A binder for this site on a Larkinella response regulator has to cover exposed leucine and phenylalanine side chains on a strand while accommodating the polar and charged groups around them. Burying the greasy part is favorable, but any polar group that loses its water needs a new partner.

Target sequence: MQLKNNLIFIVDDDDDDRFMLWQAFQKNQPRCLLFTFSDGQELLDHLSDYYDVPDLIILDQDMPVMDGFATLKRLKKSSRLRSIPTVILGSSLAPGENRGGNESGADALLIKPTRYSELVQLASRLCPANRSYS

Starting minibinder, 67 residues: SYEERREFFLSSSRRLIRALRSARSRGKLPPEAVIQASENLLASGEEFAAADEESRRLSEELRAALQ

Backbone model:
């Protein structure tokens, strides 16, 4: 019998932020595998080359060239990929940004924590440690 | 439970092996985080590799895929 494998793809162009996210998720690693990417095109190339789709995609909002929303738009154009749950992490819900969530097609728009302890808590919510089978 | 963690180790190993092999068959280097996830999974899975043959075989296969 095979347990559900939580495969999570993380896209963030900032090396320090990407490493901190990865580290935060390592607290829950026995239940989540992480693949990290430095930009949206790298993510899209991987998805086109491999047929394993993740259980969740986490996109940093602020990336050069192709930001998180542009990457999400590309994912939603593919019938194979548009059903993958996708979360966008932003710096804040600044005035004028509060329409990004369900209107963009994202499953959630969240504020990226700046403190590591909060980042670990976020990772816990996105990769819950407890799994139940009846 | 031990069985849940073992099954996670087995299924995760198979996934990582597939990702590593697919990158190589296309002449590409796998992303650094795939490599690191593989190394971390191998370290956390030593208890399973010591306990049963299937886990040992997958651990060895994953190590080979990293080479």
């Amino acid at each position: 019998m095979q347990l559900k494998n939580n495969l999570i793809f993380i896209v963030d162009d900032d090396d320090d932020d990407r490493f901190m996210l990865w580290q935060a998720f390592q607290k829950n690693q026995p239940r989540c595998l992480l693949f990290t990417f430095s930009d949206g095109q790298e993510l899209l190339d991987h998805l086109s080359d491999y047929y394993d789709v993740p259980d969740l995609i986490i996109l940093d909002q602020d990336m050069p060239v192709m930001d998180g929303f542009a990457t999400l738009k590309r994912l939603k154009k593919s019938s194979r990929l548009r059903s993958i749950p996708t979360v966008i992490l932003g710096s804040s819900l600044a005035p004028g940004e509060n329409r990004g969530g369900n209107e963009s097609g994202a499953d959630a728009l969240l504020i990226k924590p700046t403190r590591y302890s909060e980042l670990v808590q976020l990772a816990s919510r996105l990769c819950p440690a407890n799994r139940s089978y009846s | 439970s031990y069985e849940e963690r073992r099954e996670f180790f087995l299924s995760s190993s198979r996934r990582l092996i597939r990702a590593l092999r697919s990158a190589r068959s296309r002449g590409k280097l796998p992303p650094e985080a795939v490599i690191q996830a593989s190394e971390n999974l191998l370290a956390s899975g030593e208890e399973f590799a010591a306990a049963d043959e299937e886990s040992r075989r997958l651990s060895e296969e994953l190590r080979a895929a990293l080479q």

All structures and changes in binding described here come from computation, not measurement. Each mutant is made from the best binder so far, called the reference, and compared with it.

## Mutant 1: F8Y and L41I

In the binder's first helix, Phe8 rests against target Pro30, Arg31, Cys32 and Leu33; Leu41, in its second, has no lasting contact. Predicted binding strength is lower than for the reference. No reliable pose emerges, so it is only a guess that tyrosine's hydroxyl fits poorly.

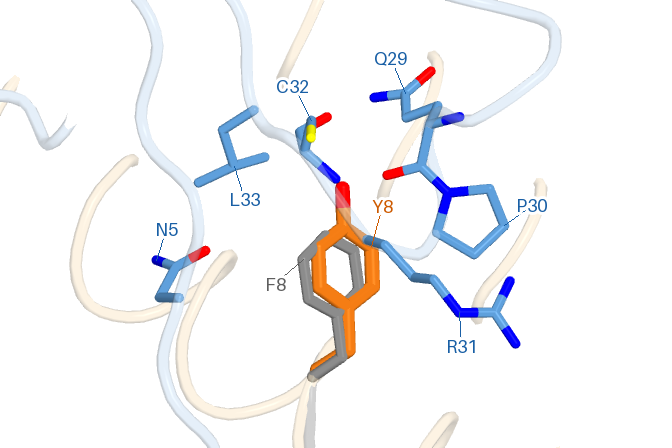
F8Y overlaid on the earlier pose near target Pro30 to Leu33, with the old side chain gray, the new one orange and target residues blue. Only one of the repeated predictions is pictured each time, with dashes for its possible hydrogen bonds; the description keeps to bonds found in a majority of the models.

## Mutant 2: E32R and A33P

In binder helix 2, Glu32 has no steady partner and Ala33 touches target Phe35. This mutant ranks far above the reference for predicted binding, and both mutations are carried forward. Pro33 meets target Phe35 and Phe37, while binder Arg32 grazes target Glu42. Proline's ring suits aromatic faces, and the charge reversal may relieve repulsion, but their shares cannot be separated.

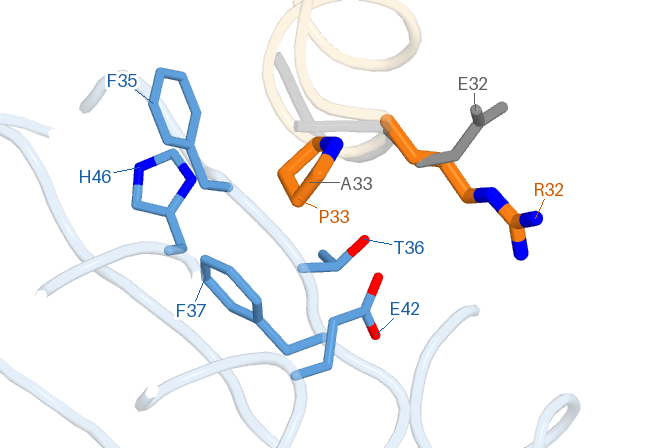
A33P and E32R near target Phe35, Phe37 and Glu42, with the old binder overlaid on the new pose.

## Mutant 3: F8D and P33L

Binder Phe8 lies against target Arg31, Cys32 and Leu33, and binder Pro33 against target Phe35 and Phe37. Modelled binding is far worse than that of the reference. The pose is uncertain, but putting a charge where a ring covered nonpolar atoms is plausibly costly, and losing proline may add to it.

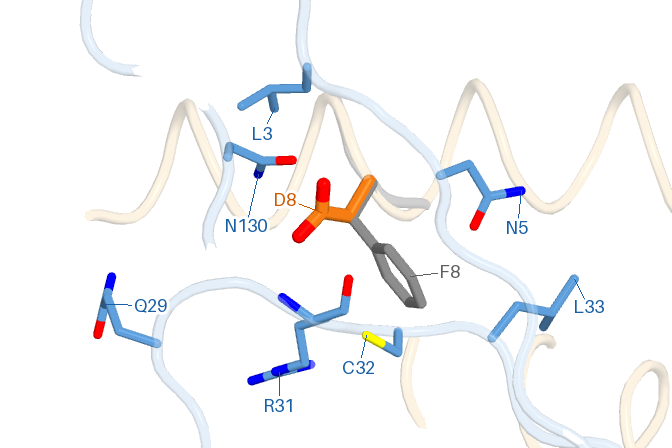
F8D overlaid on the earlier pose, near target Arg31, Cys32 and Leu33.

## Mutant 4: F8V and R32L

Binder Phe8 covers target Arg31 to Leu33, while binder Arg32 just reaches target Glu42. The mutant is predicted to bind far less tightly than the reference, and cannot be placed with confidence. Valine is nonpolar but may be too short to replace the ring; leucine also removes a charge that complements the target.

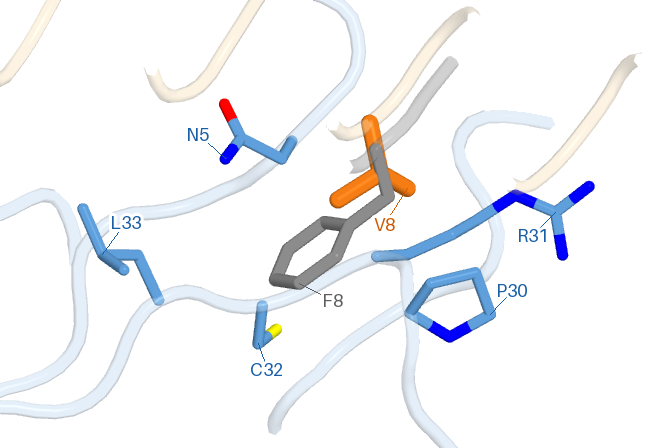
F8V beside target Asn5 and Pro30 to Leu33.

## Mutant 5: E4T and R26N

At opposite ends of binder helix 1, Glu4 touches target Leu3 and Arg26 hydrogen-bonds to the backbone of target Asp49. The computed outcome is a large loss. Thr4 contacts target Arg31 instead, and Asn26 only brushes target Asp49. The shorter side chains probably lack the reach to hold the original partners.

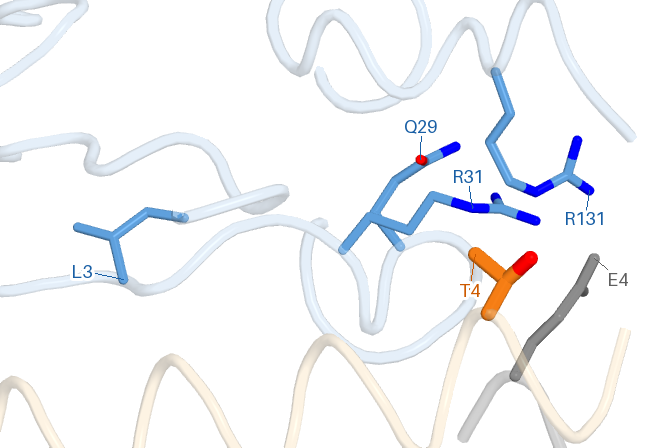
E4T with target Leu3, Gln29 and Arg31.

## Mutant 6: L20I and P33L

Leu20, in binder helix 1, makes no steady contact; Pro33 sits on target Phe35 and Phe37. Predicted binding strength falls far below the reference's. Ile20 stays unengaged, Leu33 keeps only target Phe37, and the binder shifts. Its Arg15 gains a salt bridge to target Asp55, but its Ser12, Gln36 and Asn40 lose contacts with target Leu33, Thr36 and Trp22, respectively. Leucine may fit proline's space badly enough to unseat the binder.

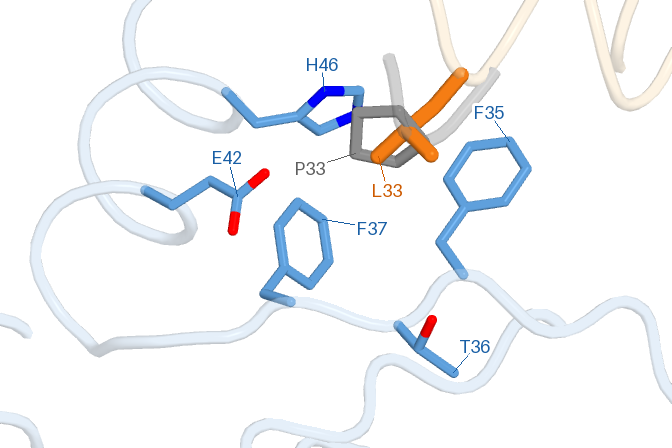
P33L beside target Phe35, Thr36 and Phe37.

## Mutant 7: L16Q and A37V

Leu16 in binder helix 1 touches target Leu33 and Phe35; Ala37 in helix 2 touches the same phenylalanine. Against the reference, this mutant ranks far lower for predicted binding. With no dependable pose, either a polar amide on the greasy patch or crowding by valine could be responsible.

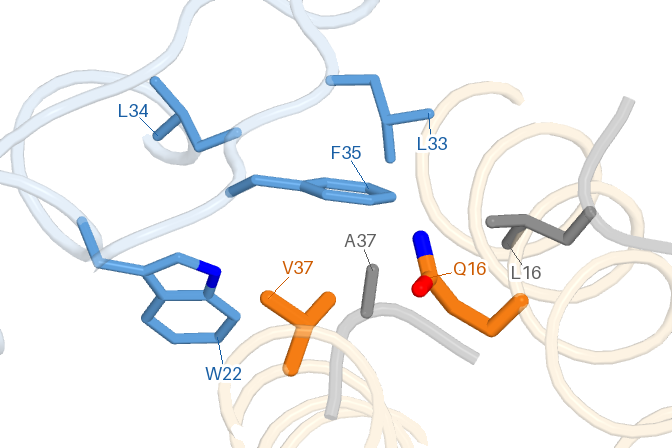
A37V and L16Q around target Leu33, Leu34 and Phe35.

## Mutant 8: A19L and L41I

Neither Ala19 in binder helix 1 nor Leu41 in helix 2 consistently touches the target. Modelled binding is better than that of the reference, and this mutant takes its place. Leu19 reaches target Phe35 and Asp52, and Ile41 meets target Leu33, probably extending the buried surface. L41I also appeared in mutant 1, but never alone, so its own effect is unknown.

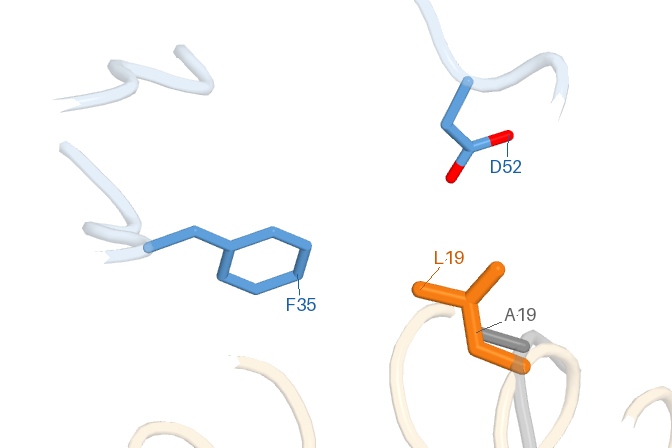
A19L with target Phe35 and Asp52.

## Mutant 9: R5D and S13A

In binder helix 1, Arg5 skims target Pro30 and Ser13 has no regular partner. The mutant is expected to bind about as tightly as the reference, which is retained. Asp5 forms a salt bridge with target Arg31, Ala13 adds no contact, and binder Glu4 loses target Leu3. Gain and loss may cancel, or the bridge may be worth little in competition with water.

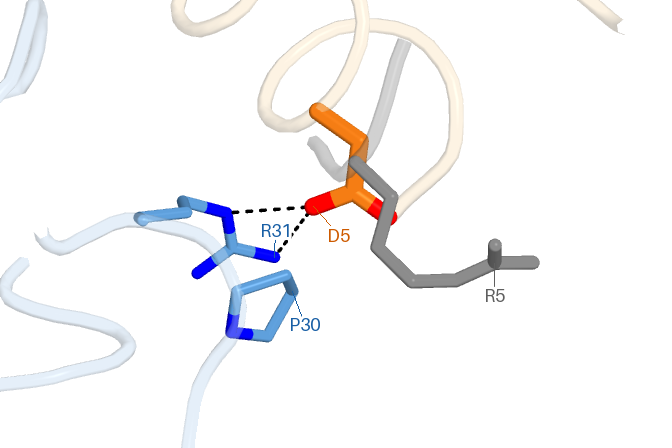
R5D beside target Pro30 and Arg31.

## Mutant 10: E7Q and K28Y

Glu7 in binder helix 1 contacts target Gln2, and Lys28 in the binder's loop lightly touches target Asp49 and Tyr50. The predicted effect on engagement is a loss. Tyr28 settles against target Tyr50, but Gln7 holds no steady contact. The aromatic pairing apparently fails to repay what the two charged residues supplied.

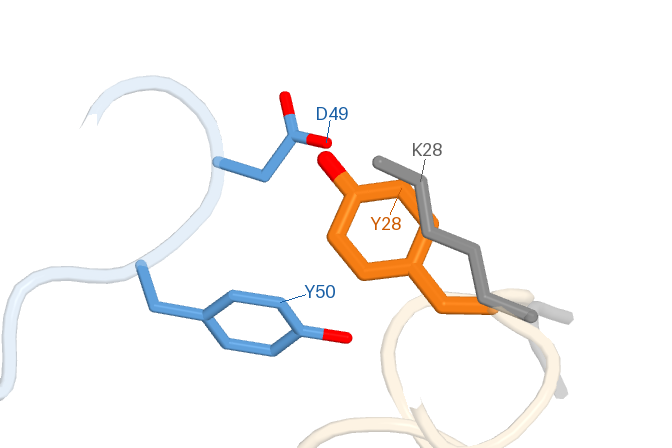
K28Y with target Asp49 and Tyr50.

## Mutant 11: R32D and P33A

In the current reference, Arg32 forms a salt bridge with target Glu42, and Pro33 spans target Phe35, Thr36 and Phe37. Computed binding strength is lower after the mutations. Asp32 has no partner, Ala33 keeps both phenylalanines but loses the threonine, and binder Glu4 leaves target Leu3. Charge repulsion and reduced packing may both contribute.

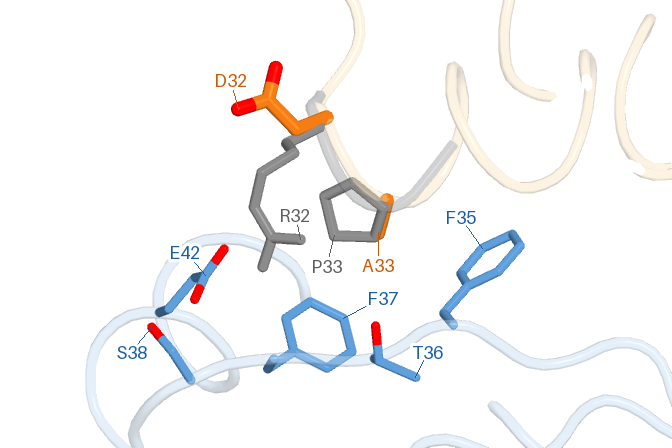
P33A and R32D near target Phe35, Thr36, Phe37 and Glu42.

## Mutant 12: R14E and P33L

Arg14 in binder helix 1 lacks a steady contact, while Pro33 covers target Phe35 to Phe37. The prediction ranks this mutant far below the reference. Glu14 remains unengaged, and Leu33 retains only target Phe35. Binder Arg15 gains a bridge to target Asp55, but binder Glu4, Leu16 and Arg32 lose their interactions with target Leu3, Phe35 and Glu42, respectively. P33L has now accompanied large losses in three different pairings, which suggests that shape matters here beyond greasiness.

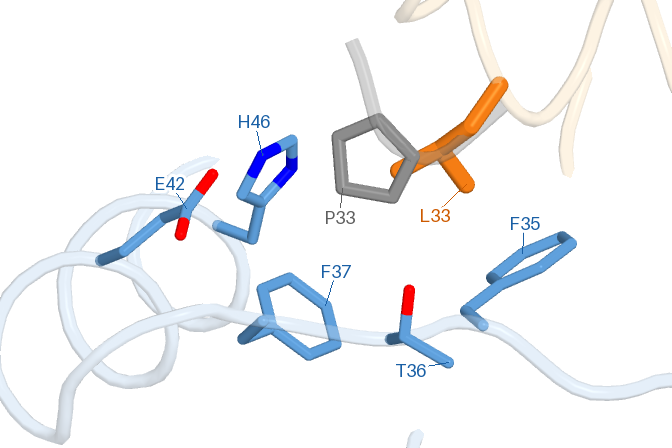
P33L with target Phe35, Phe37 and Glu42.

## Mutant 13: L16V and K28H

Binder Leu16 bridges target Leu33 and Phe35, while binder Lys28 grazes target Asp49 and Tyr50. Predicted binding is worse than that of the reference. Val16 reaches only target Phe35, and His28 makes no lasting contact. Valine, a carbon shorter, probably covers the patch less fully.

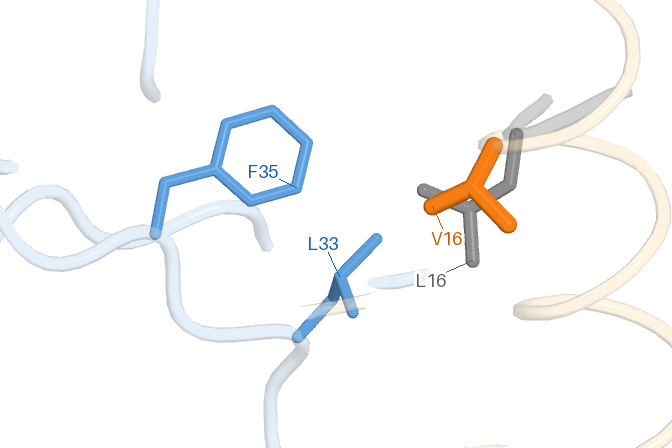
L16V beside target Leu33 and Phe35.

## Mutant 14: A37T and N40L

In binder helix 2, Ala37 touches target Phe35 and Asn40 touches target Trp22. The mutant is modelled as binding less tightly than the reference. Thr37 contacts target Leu33 and Phe35 and hydrogen-bonds to the backbone of target Leu34, while Leu40 keeps the tryptophan. Binder Glu4 loses target Leu3, but the contacts do not readily explain the decline.

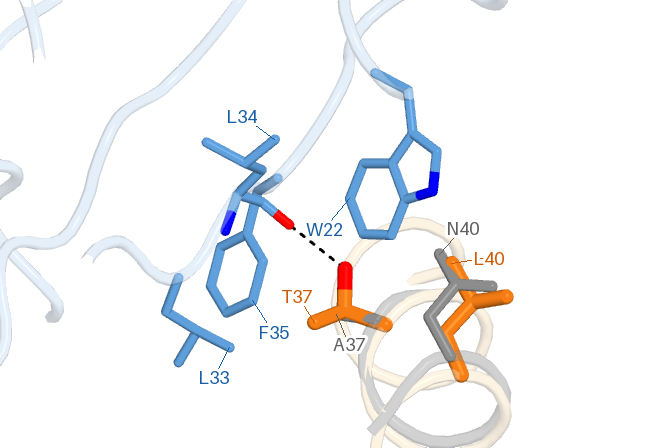
A37T and N40L with target Trp22 and Leu33 to Phe35.

## Mutant 15: S11Y and R32Y

Ser11 in binder helix 1 brushes target Leu3 and Asn5; binder Arg32 pairs with target Glu42. The computed result for engagement is a loss. Tyr11 lies against target Asn5 and Leu33, but binder Leu16 loses that leucine and Tyr32 finds no partner. The new packing may merely displace the old while a salt bridge is given up.

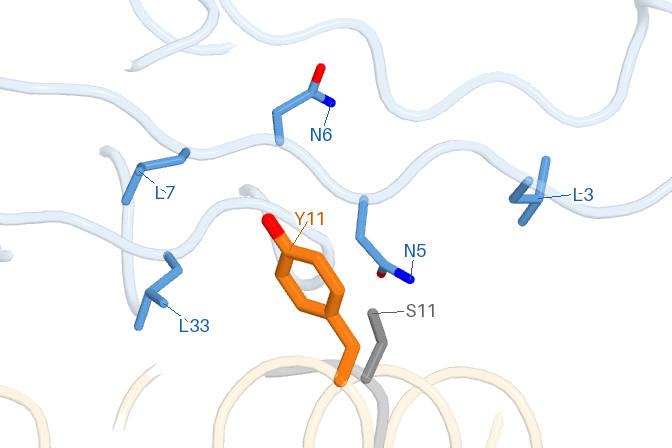
S11Y among target Leu3, Asn5 and Leu33.

## Mutant 16: S12E and R32P

Ser12 in binder helix 1 hydrogen-bonds to target Asn5 and touches target Leu33; binder Arg32 bridges to target Glu42. Predicted binding strength is far lower than for the reference, with no trustworthy pose. Glutamate may be too large for serine's niche, and proline cannot make the salt bridge.

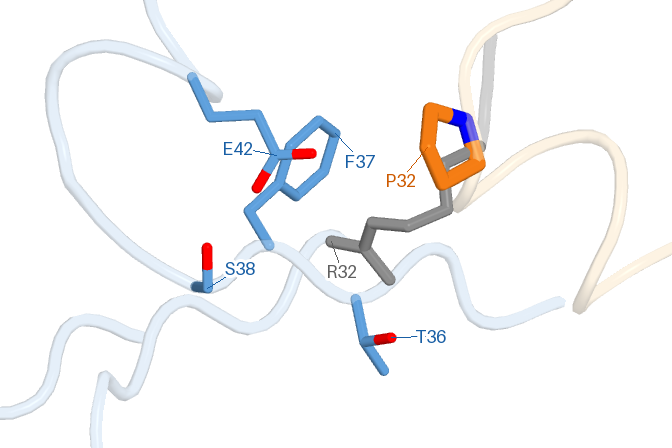
R32P overlaid on the earlier pose, near target Phe37 and Glu42.

## Mutant 17: E7Q and F8Q

Binder Glu7 touches target Gln2, and binder Phe8 nestles among target Asn5 and Pro30 to Leu33. Compared with the reference, this mutant ranks far lower for computed binding. Gln7 disengages. Gln8 hydrogen-bonds to target Asn5 and keeps target Pro30 and Arg31, but loses the cysteine and leucine. E7Q accompanied a smaller loss in mutant 10, which points toward the missing ring without isolating it.

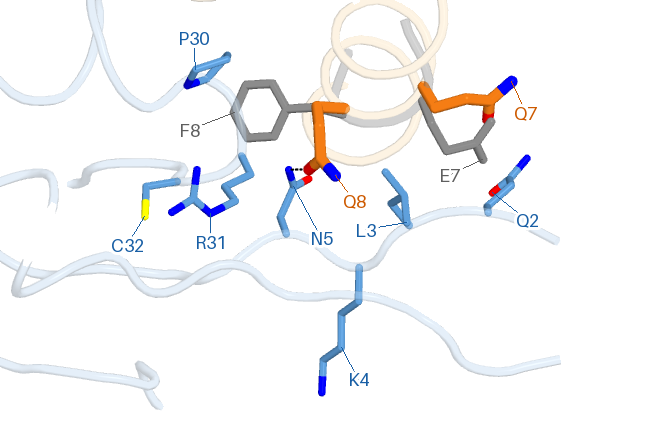
F8Q and E7Q near target Gln2, Asn5, Pro30 and Arg31.

## Mutant 18: S12E and R15E

In binder helix 1, Ser12 engages target Asn5 and Leu33, while Arg15 lies along target Leu7 and pairs with target Asp52. Modelled binding is far worse than that of the reference. The pose is unresolved, but Glu15 would probably repel the aspartate, compounding any crowding from Glu12.

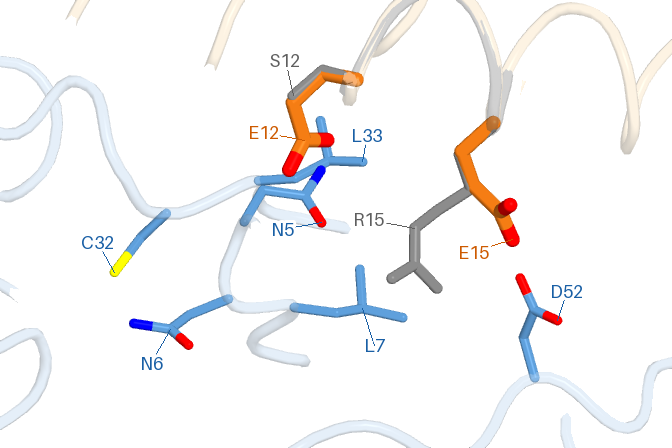
R15E and S12E overlaid on the earlier pose, near target Asn5, Leu7, Leu33 and Asp52.

## Mutant 19: S12Y and P31F

Binder Ser12 sits against target Asn5 and Leu33, and Pro31 in the binder's loop rests on target Tyr50. The mutant is expected to bind far less tightly than the reference, and no convincing pose is found. Tyrosine, like glutamate, may overfill position 12, and removing proline may loosen the loop.

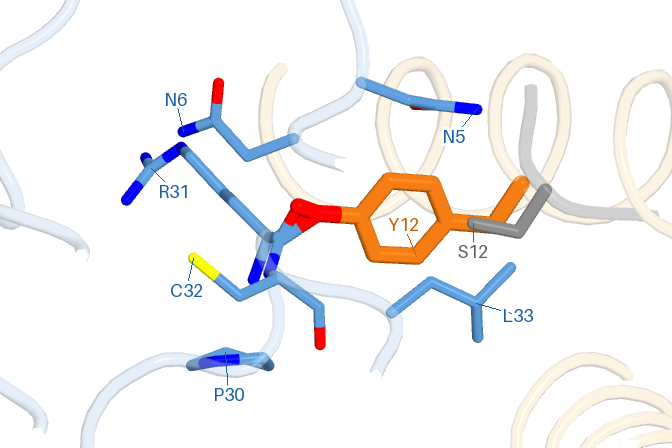
S12Y beside target Asn5, Cys32 and Leu33.

## What this target wants

The best design is mutant 8, which carries A19L, E32R, A33P and L41I. It is predicted to bind far better than the start, with a confidently modelled interface.

Final sequence: SYEERREFFLSSSRRLIRLLRSARSRGKLPPRPVIQASENILASGEEFAAADEESRRLSEELRAALQ

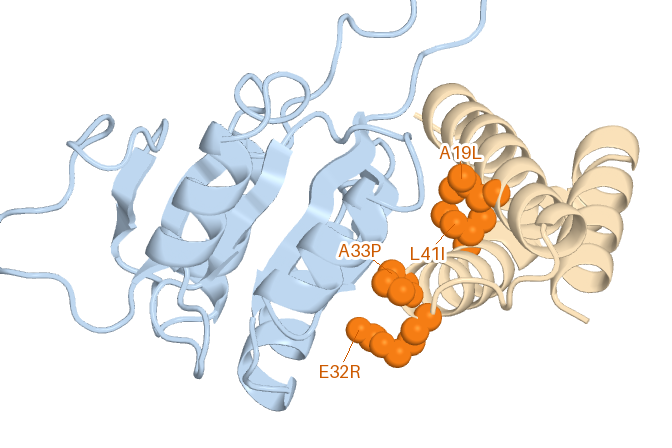
The final complex, with the target pale blue, the binder pale orange and side chains that differ from the start as orange spheres.

The predictions favor closely fitted nonpolar cover over target Leu33, Phe35 and Phe37. On the binder, that means phenylalanine at 8, leucines at 16 and 19, proline at 33, valine at 34, alanine at 37 and isoleucine at 41. Around this core, they favor a small hydrogen-bonding residue at 12 for target Asn5, and arginines facing the acidic rim: 15 and 18 for target Asp52, 32 for target Glu42, and 26 for the backbone of target Asp49.

Because mutations came in pairs, these preferences are inferences. The predictions argue against replacing the binder's Phe8, enlarging its Ser12, making position 16 shorter or polar, putting leucine at 33, or removing the arginines at 15, 26 and 32. They also discourage buying a new contact at the cost of an existing one.